# Nanobody design review: a MoaD/ThiS family protein from Paenibacillaceae

Target sequence: MRIEASVPGLLTDCTGGRAKFPLEADTLREALDRMFSDYPLLKRHVYNENGEVRKHVLLCYNKDNIDWLDDLDIPLRPGDKLFVMQLVSGG

Starting nanobody: QVQLQESGGGLVQPGGSLRLSCSASGSISDIDTMGWYRQALGKQRELVANIDSSGRAKYIDSVKGRFTISRDNAKNMVYLQMNSLKPEDTAVYFCNALEFDIGGQNYVYMYWGQGTQVTVSS

A model of the two together, with the target as the first chain:
Amino acid sequence: MRIEASVPGLLTDCTGGRAKFPLEADTLREALDRMFSDYPLLKRHVYNENGEVRKHVLLCYNKDNIDWLDDLDIPLRPGDKLFVMQLVSGG
Amino acid sequence: QVQLQESGGGLVQPGGSLRLSCSASGSISDIDTMGWYRQALGKQRELVANIDSSGRAKYIDSVKGRFTISRDNAKNMVYLQMNSLKPEDTAVYFCNALEFDIGGQNYVYMYWGQGTQVTVSS
């Protein structure tokens, strides 16, 4: 299944200058693994040295923060999107 | 900009109930996720529950079956019904809202209320 992934503008240097790019995967877990295998510099910005997602980063499958999903082996559907999101203060 | 204000905190006996309310005001059109966090004295702030604009809710394990989050989009309100309260639920409870800039710069804007104290003790 081909889906679109995207990153914040500040991280495009980690993804070959591309803010949006395709991923070929069958599940959300596979998509995440593929993205970070393809872009090791992106992985460094998303995960700390202990393998945890950094406090200022959210990974979203469509509109769902993946930290709250029960299982990442979710089958992908046409039009699904994966977002690397950067948390900022609103006020 | 979004402004959040909590109410409904207080002192309650173990086994008691409280209902927290949070009103959202300002530029609210892009708020997708609202939720509640709590911070006990000397501890890090932890997520308690969130709810998306369609009403799907998720909870941490320690509150499942006891707490219920709900949302009234017409009134720009989010609620946390807390039943069967335990002393370990004692904390300052913060309302939280996330505004997603999906497809733009991929920022998540996080807004916080000032907090309301919940104290569960004999």

## The site

The nanobody's CDR3 lies along a target strand, making backbone hydrogen bonds with Gln86, Val88 and the adjoining Gly90. Nearby, CDR2 rests against the target's helical Trp68 and forms a salt bridge with its Asp64. Residues are numbered sequentially along each chain, without an antibody numbering scheme.

Every structure and binding outcome here is computed, and none is measured. Each step makes one substitution in the nanobody and is compared with the current lead, the best design up to that point.

## The CDR3 strand and the CDR2 edge

Step 1 changes Val108 to Asp. The valine packs on the target's Met85 and Leu87 while its backbone pairs with Gln86 and Val88. Predicted affinity falls sharply, and the variant cannot be placed reliably on the target. Burying a charge against nonpolar side chains is probably costly, and aspartate also suits strands poorly.

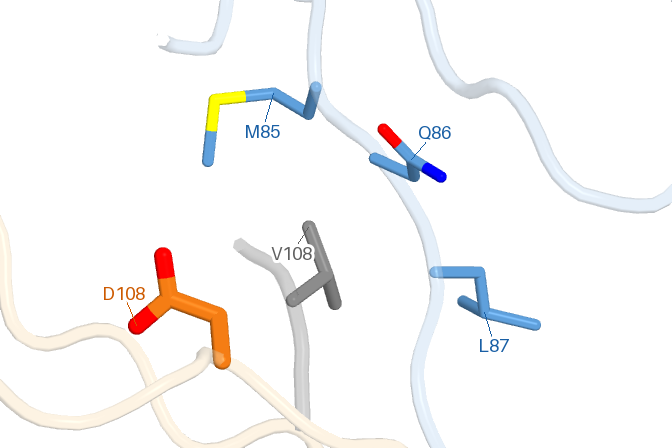
Val108 to Asp, overlaid on the starting pose by target Met85, Gln86 and Leu87, with the old side chain gray, the new one orange and target residues blue. Each close-up shows one of several predicted models, with close polar atoms joined by dashes; the text follows the consensus of the predictions, so the two can differ.

Step 2 changes Asn106 to Met. The asparagine hydrogen-bonds to the target's Ser6, lies against Val7, Pro8 and Met85, and pairs with the Gln86 backbone. The variant is expected to be a weaker binder. Its pose is uncertain, but losing a small polar side chain that can bond to Ser6 is a plausible cause.

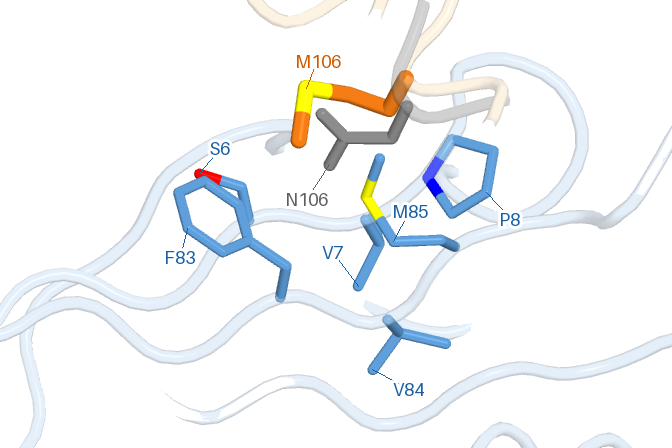
Asn106 to Met, with target Ser6 to Pro8 and Phe83 to Met85.

Step 3 changes Lys58 to Ser, at a CDR2 position that leans on the target's Trp68. This design underperforms in silico, again without a dependable pose. Serine is probably too short to cover the indole ring as lysine does, and it removes a positive charge from beside an acidic surface.

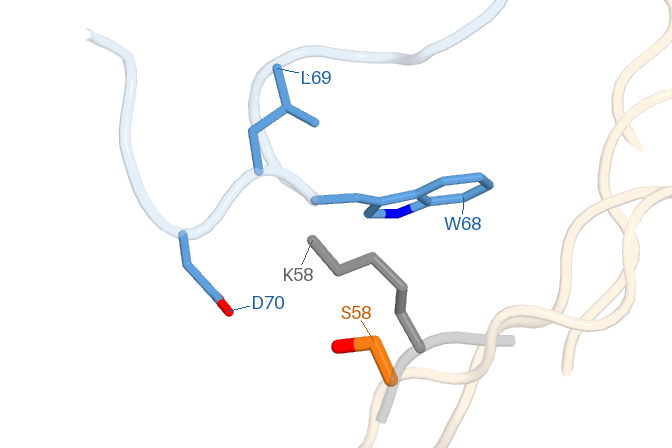
Lys58 to Ser, with target Trp68, Leu69 and Asp70.

Step 4 changes Tyr107 to Leu. The tyrosine touches the target's Pro8, Gln86 and Val88. Predicted affinity rises, and this design becomes the current lead. Leucine keeps only the Val88 contact, so the gain does not come from touching more residues. A smaller nonpolar side chain may simply fit more comfortably.

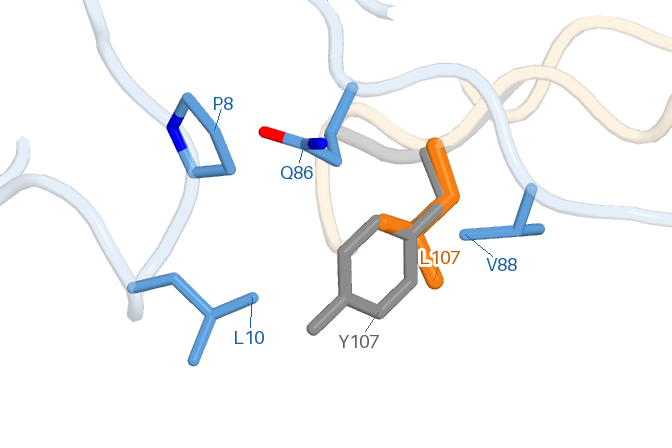
Tyr107 to Leu, with target Pro8, Leu10, Gln86 and Val88.

## Around the target's Trp68 and Lys63

Step 5 changes Asp52 to Asn, where the aspartate sits against the target's Trp68. The variant is superior by the score, so Asn52 joins Leu107 in the current lead. The Trp68 contact remains, the binder's Arg56 switches its salt bridge from target Asp64 to Asp70, and the binder's Ile102 reaches target Cys60. Removing a negative charge near these aspartates while keeping the side chain's size probably helps.

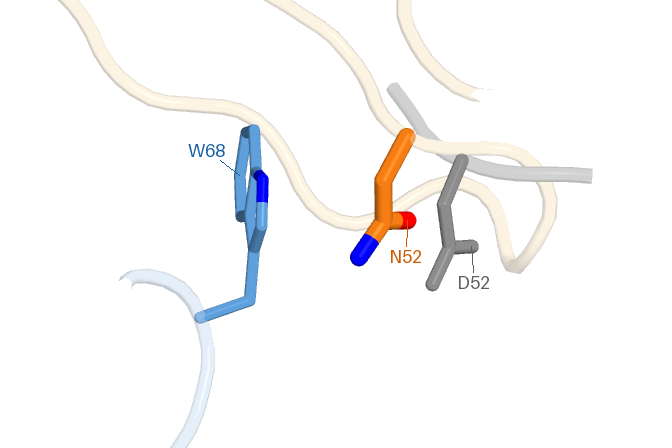
Asp52 to Asn, beside target Trp68.

Step 6 changes Asn52 to Gln, lengthening the amide that rests on target Trp68. Predicted affinity is lower. Glutamine still meets the ring, while the binder's Ile102 loses target Cys60. Neutrality alone is evidently not enough, and the shorter side chain seems to fit better.

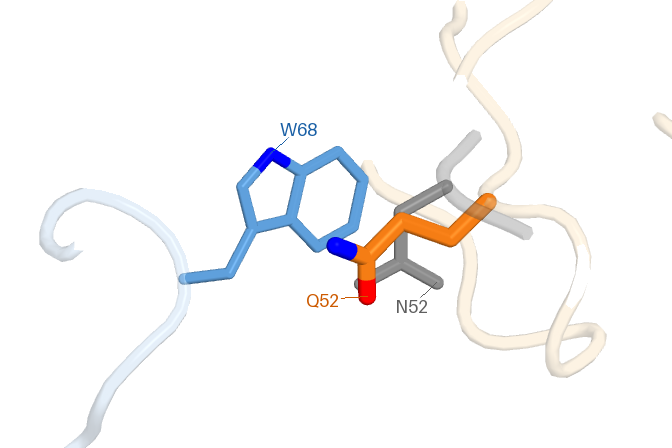
Asn52 to Gln, beside target Trp68.

Step 7 changes Thr33 to Val in CDR1, where the threonine only grazes the target's Trp68. The result is inferior by the score. Valine's contact is just as faint, and the binder's Ile102 again leaves target Cys60. The contacts explain little, though the position may prefer a polar group.

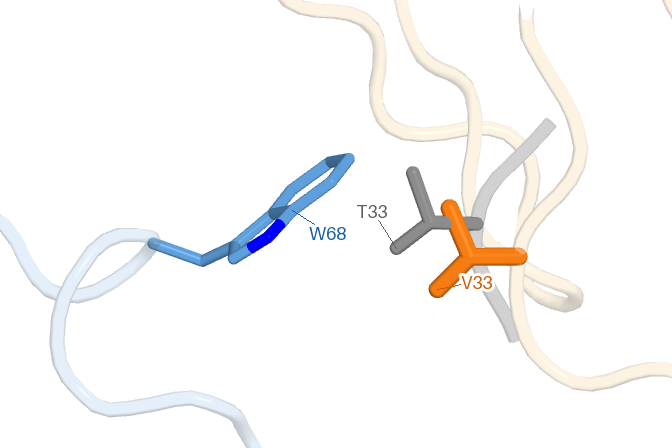
Thr33 to Val, beside target Trp68.

Step 8 changes Asp32 to Gln. The aspartate is only just within reach of the target's Lys63. Predicted affinity is essentially unchanged, and Asp32 stays. Glutamine is equally peripheral. The contact between binder Ile102 and target Cys60 disappears here too, so its loss need not carry a penalty.

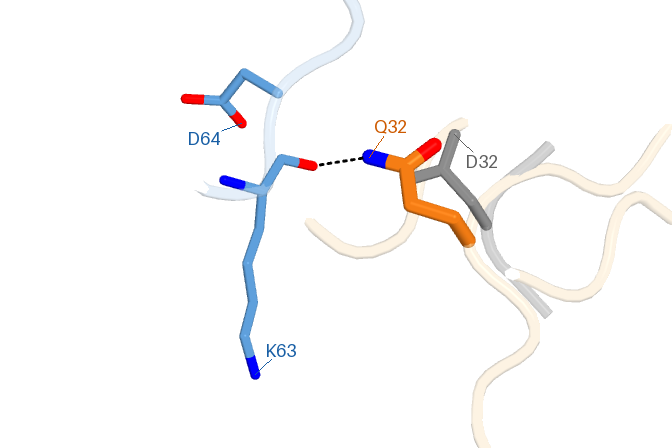
Asp32 to Gln, with target Lys63 and Asp64.

Step 9 changes Phe100 to Arg. The ring packs on the target's Leu58 and Cys60. The two designs perform about equally in silico, and Phe100 is kept. Arginine instead lies against target Lys63 and Met85 and hydrogen-bonds to the Lys63 backbone, which may make up for the lost packing.

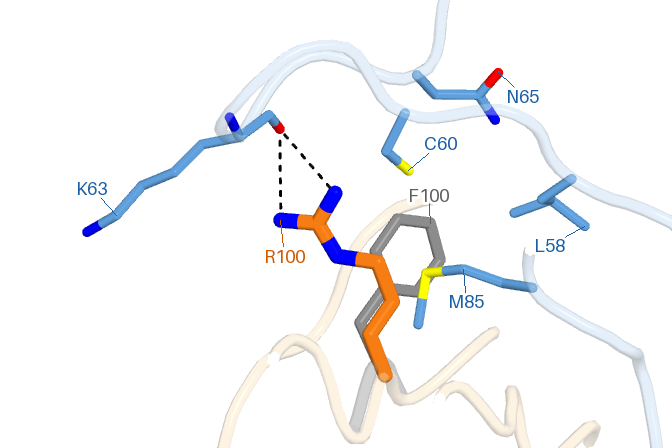
Phe100 to Arg, with target Leu58, Cys60, Lys63, Asn65 and Met85.

## Along the paired strands

Step 10 changes Asn106 to Pro. In the current lead, the asparagine bonds to the target's Ser6 and the Val84 backbone, besides packing on Val7, Pro8 and Met85. Predicted affinity falls. Proline packs broadly and keeps the backbone pairing with target Gln86, but it loses the bonds to Ser6 and Val84, and the binder's Leu107 comes off target Val88. As with methionine, nonpolar bulk seems a poor exchange for the amide.

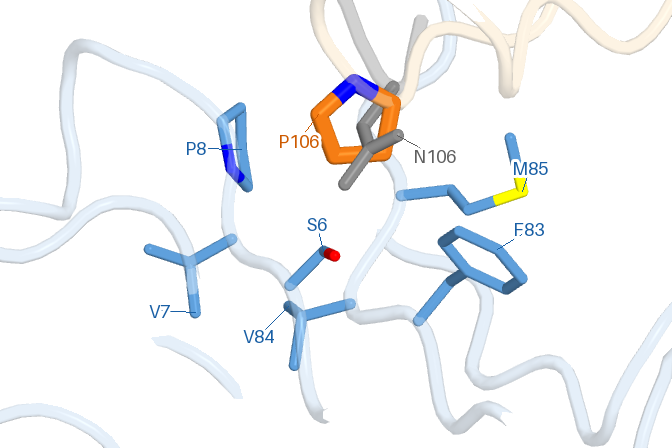
Asn106 to Pro, with target Ser6 to Pro8 and Phe83 to Met85.

Step 11 changes Leu107 to Glu, at the position covering the target's Val88. The variant is expected to bind more weakly. Glutamate still reaches Val88, but the binder's Tyr109 loses target Gly90. A carboxylate is probably a poorer partner than leucine for this nonpolar patch.

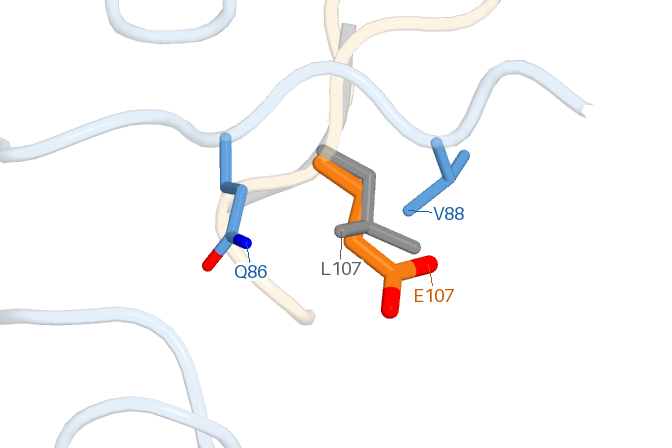
Leu107 to Glu, with target Gln86 and Val88.

Step 12 changes Val108 to Gln. By now the valine contacts the target's Leu58 as well as Met85 and Leu87. The substitution underperforms in silico. Backbone pairing survives, but the Leu87 contact goes, and the binder's Phe100 and Ile102 shift their packing. A new salt bridge from binder Asp30 to target Lys63 does not rescue the design. Even uncharged, a polar side chain appears ill suited to this pocket.

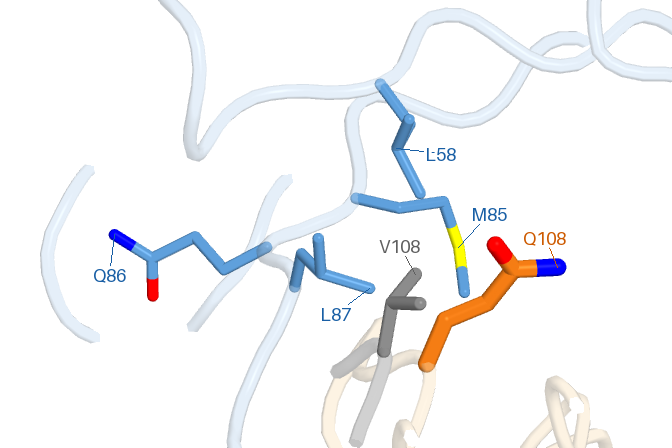
Val108 to Gln, with target Leu58, Met85, Gln86 and Leu87.

## The CDR1 and CDR3 contact patches

Step 13 changes Thr33 to Glu, returning to the position that skims the target's Trp68. Predicted affinity is higher, and Glu33 enters the current lead alongside Asn52 and Leu107. Glutamate packs on Trp68 and hydrogen-bonds to both it and target Asn65. Its length probably brings an acceptor to partners that threonine cannot reach.

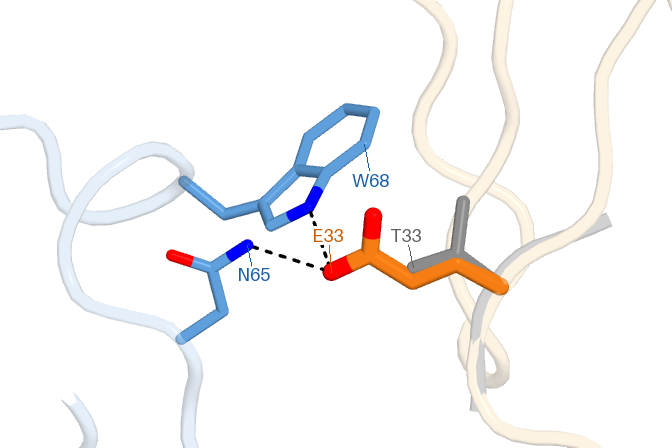
Thr33 to Glu, with target Asn65 and Trp68.

Step 14 changes Gln105 to Glu. The glutamine makes only glancing contact with the target's Pro8. The variant is level by the score, so Gln105 remains. Glutamate merely brushes target Pro8 and Gly9, and its charge probably stays in solvent.

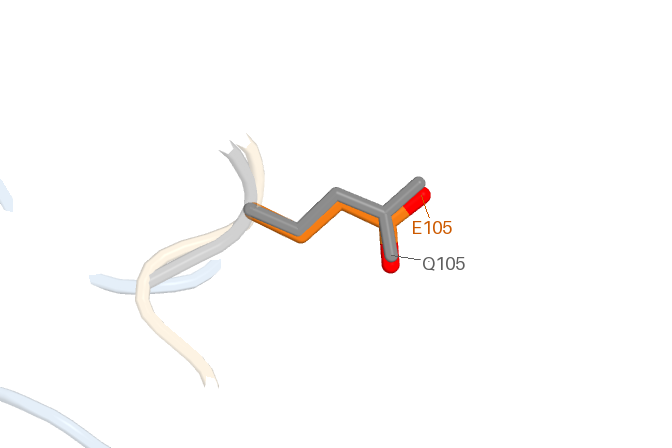
Gln105 to Glu, with no target residue near enough to be drawn.

Step 15 changes Val108 to Leu. The valine sits among the target's Leu58, Met85 and Leu87. Predicted affinity drops. Leucine keeps these contacts and adds target Gln86, but the binder's Met110 loses its packing on target Leu87 and its backbone bond with Val88. The larger side chain seems to disturb the strand pairing further along. Taken with aspartate and glutamine, this suggests that valine's compact, beta-branched shape matters as well as its hydrophobicity.

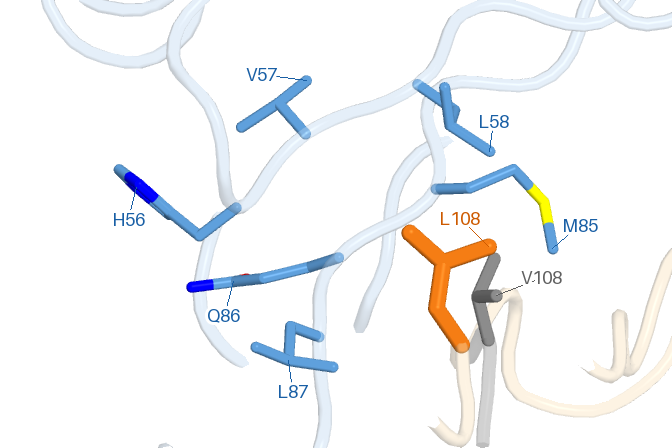
Val108 to Leu, with target His56 to Leu58 and Met85 to Leu87.

Step 16 changes Glu33 to Leu. The glutamate bonds to the target's Asn65 and Trp68. The variant is expected to be a much weaker binder. Leucine packs on Trp68 but cannot make those hydrogen bonds, and the binder's Phe100, Ile102 and Val108 lose target Asn65, Cys60 and Leu58, respectively. Together with the valine result, this suggests that polar bonding is what position 33 contributes.

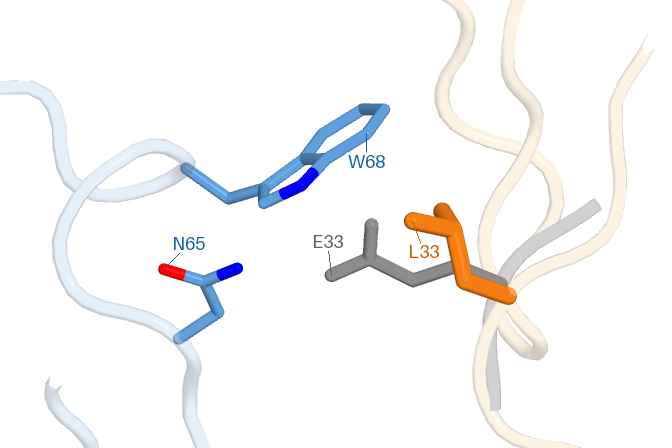
Glu33 to Leu, with target Asn65 and Trp68.

## The assembled interface

The best design overall comes from step 13 and combines Thr33 to Glu, Asp52 to Asn and Tyr107 to Leu. Its predicted affinity is far higher than that of the starting nanobody, and its interface is modelled with confidence.

Final nanobody: QVQLQESGGGLVQPGGSLRLSCSASGSISDIDEMGWYRQALGKQRELVANINSSGRAKYIDSVKGRFTISRDNAKNMVYLQMNSLKPEDTAVYFCNALEFDIGGQNLVYMYWGQGTQVTVSS

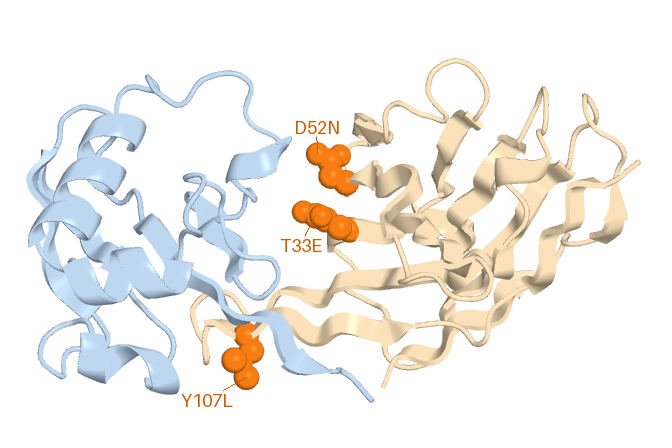
The final complex, with the target pale blue, the binder pale orange and the substituted side chains as orange spheres.

## What this target wants from a binder

The predictions favor a CDR3 that pairs with the backbone of target Gln86, Val88 and Gly90 through binder positions 106, 108 and 110. Position 106 does best with asparagine, which bonds to target Ser6. Position 107 favors a medium-sized nonpolar residue, leucine, over target Val88. Position 108 favors compact valine against target Leu58, Met85 and Leu87.

The other anchor is the target's Trp68. Here the predictions favor a long hydrogen-bond acceptor at binder position 33, a short neutral amide at 52 and a long basic side chain at 58. In the final model, binder Lys58 and Arg56 cover the ring and form salt bridges with target Asp67 and Asp70, respectively. Binder positions 32, 100 and 105 each tolerate the one alternative tried.

The computed results argue against polarity or extra bulk at 108, nonpolar residues at 33 and 106, an acid at 107, a longer amide at 52 and shortening Lys58 to serine.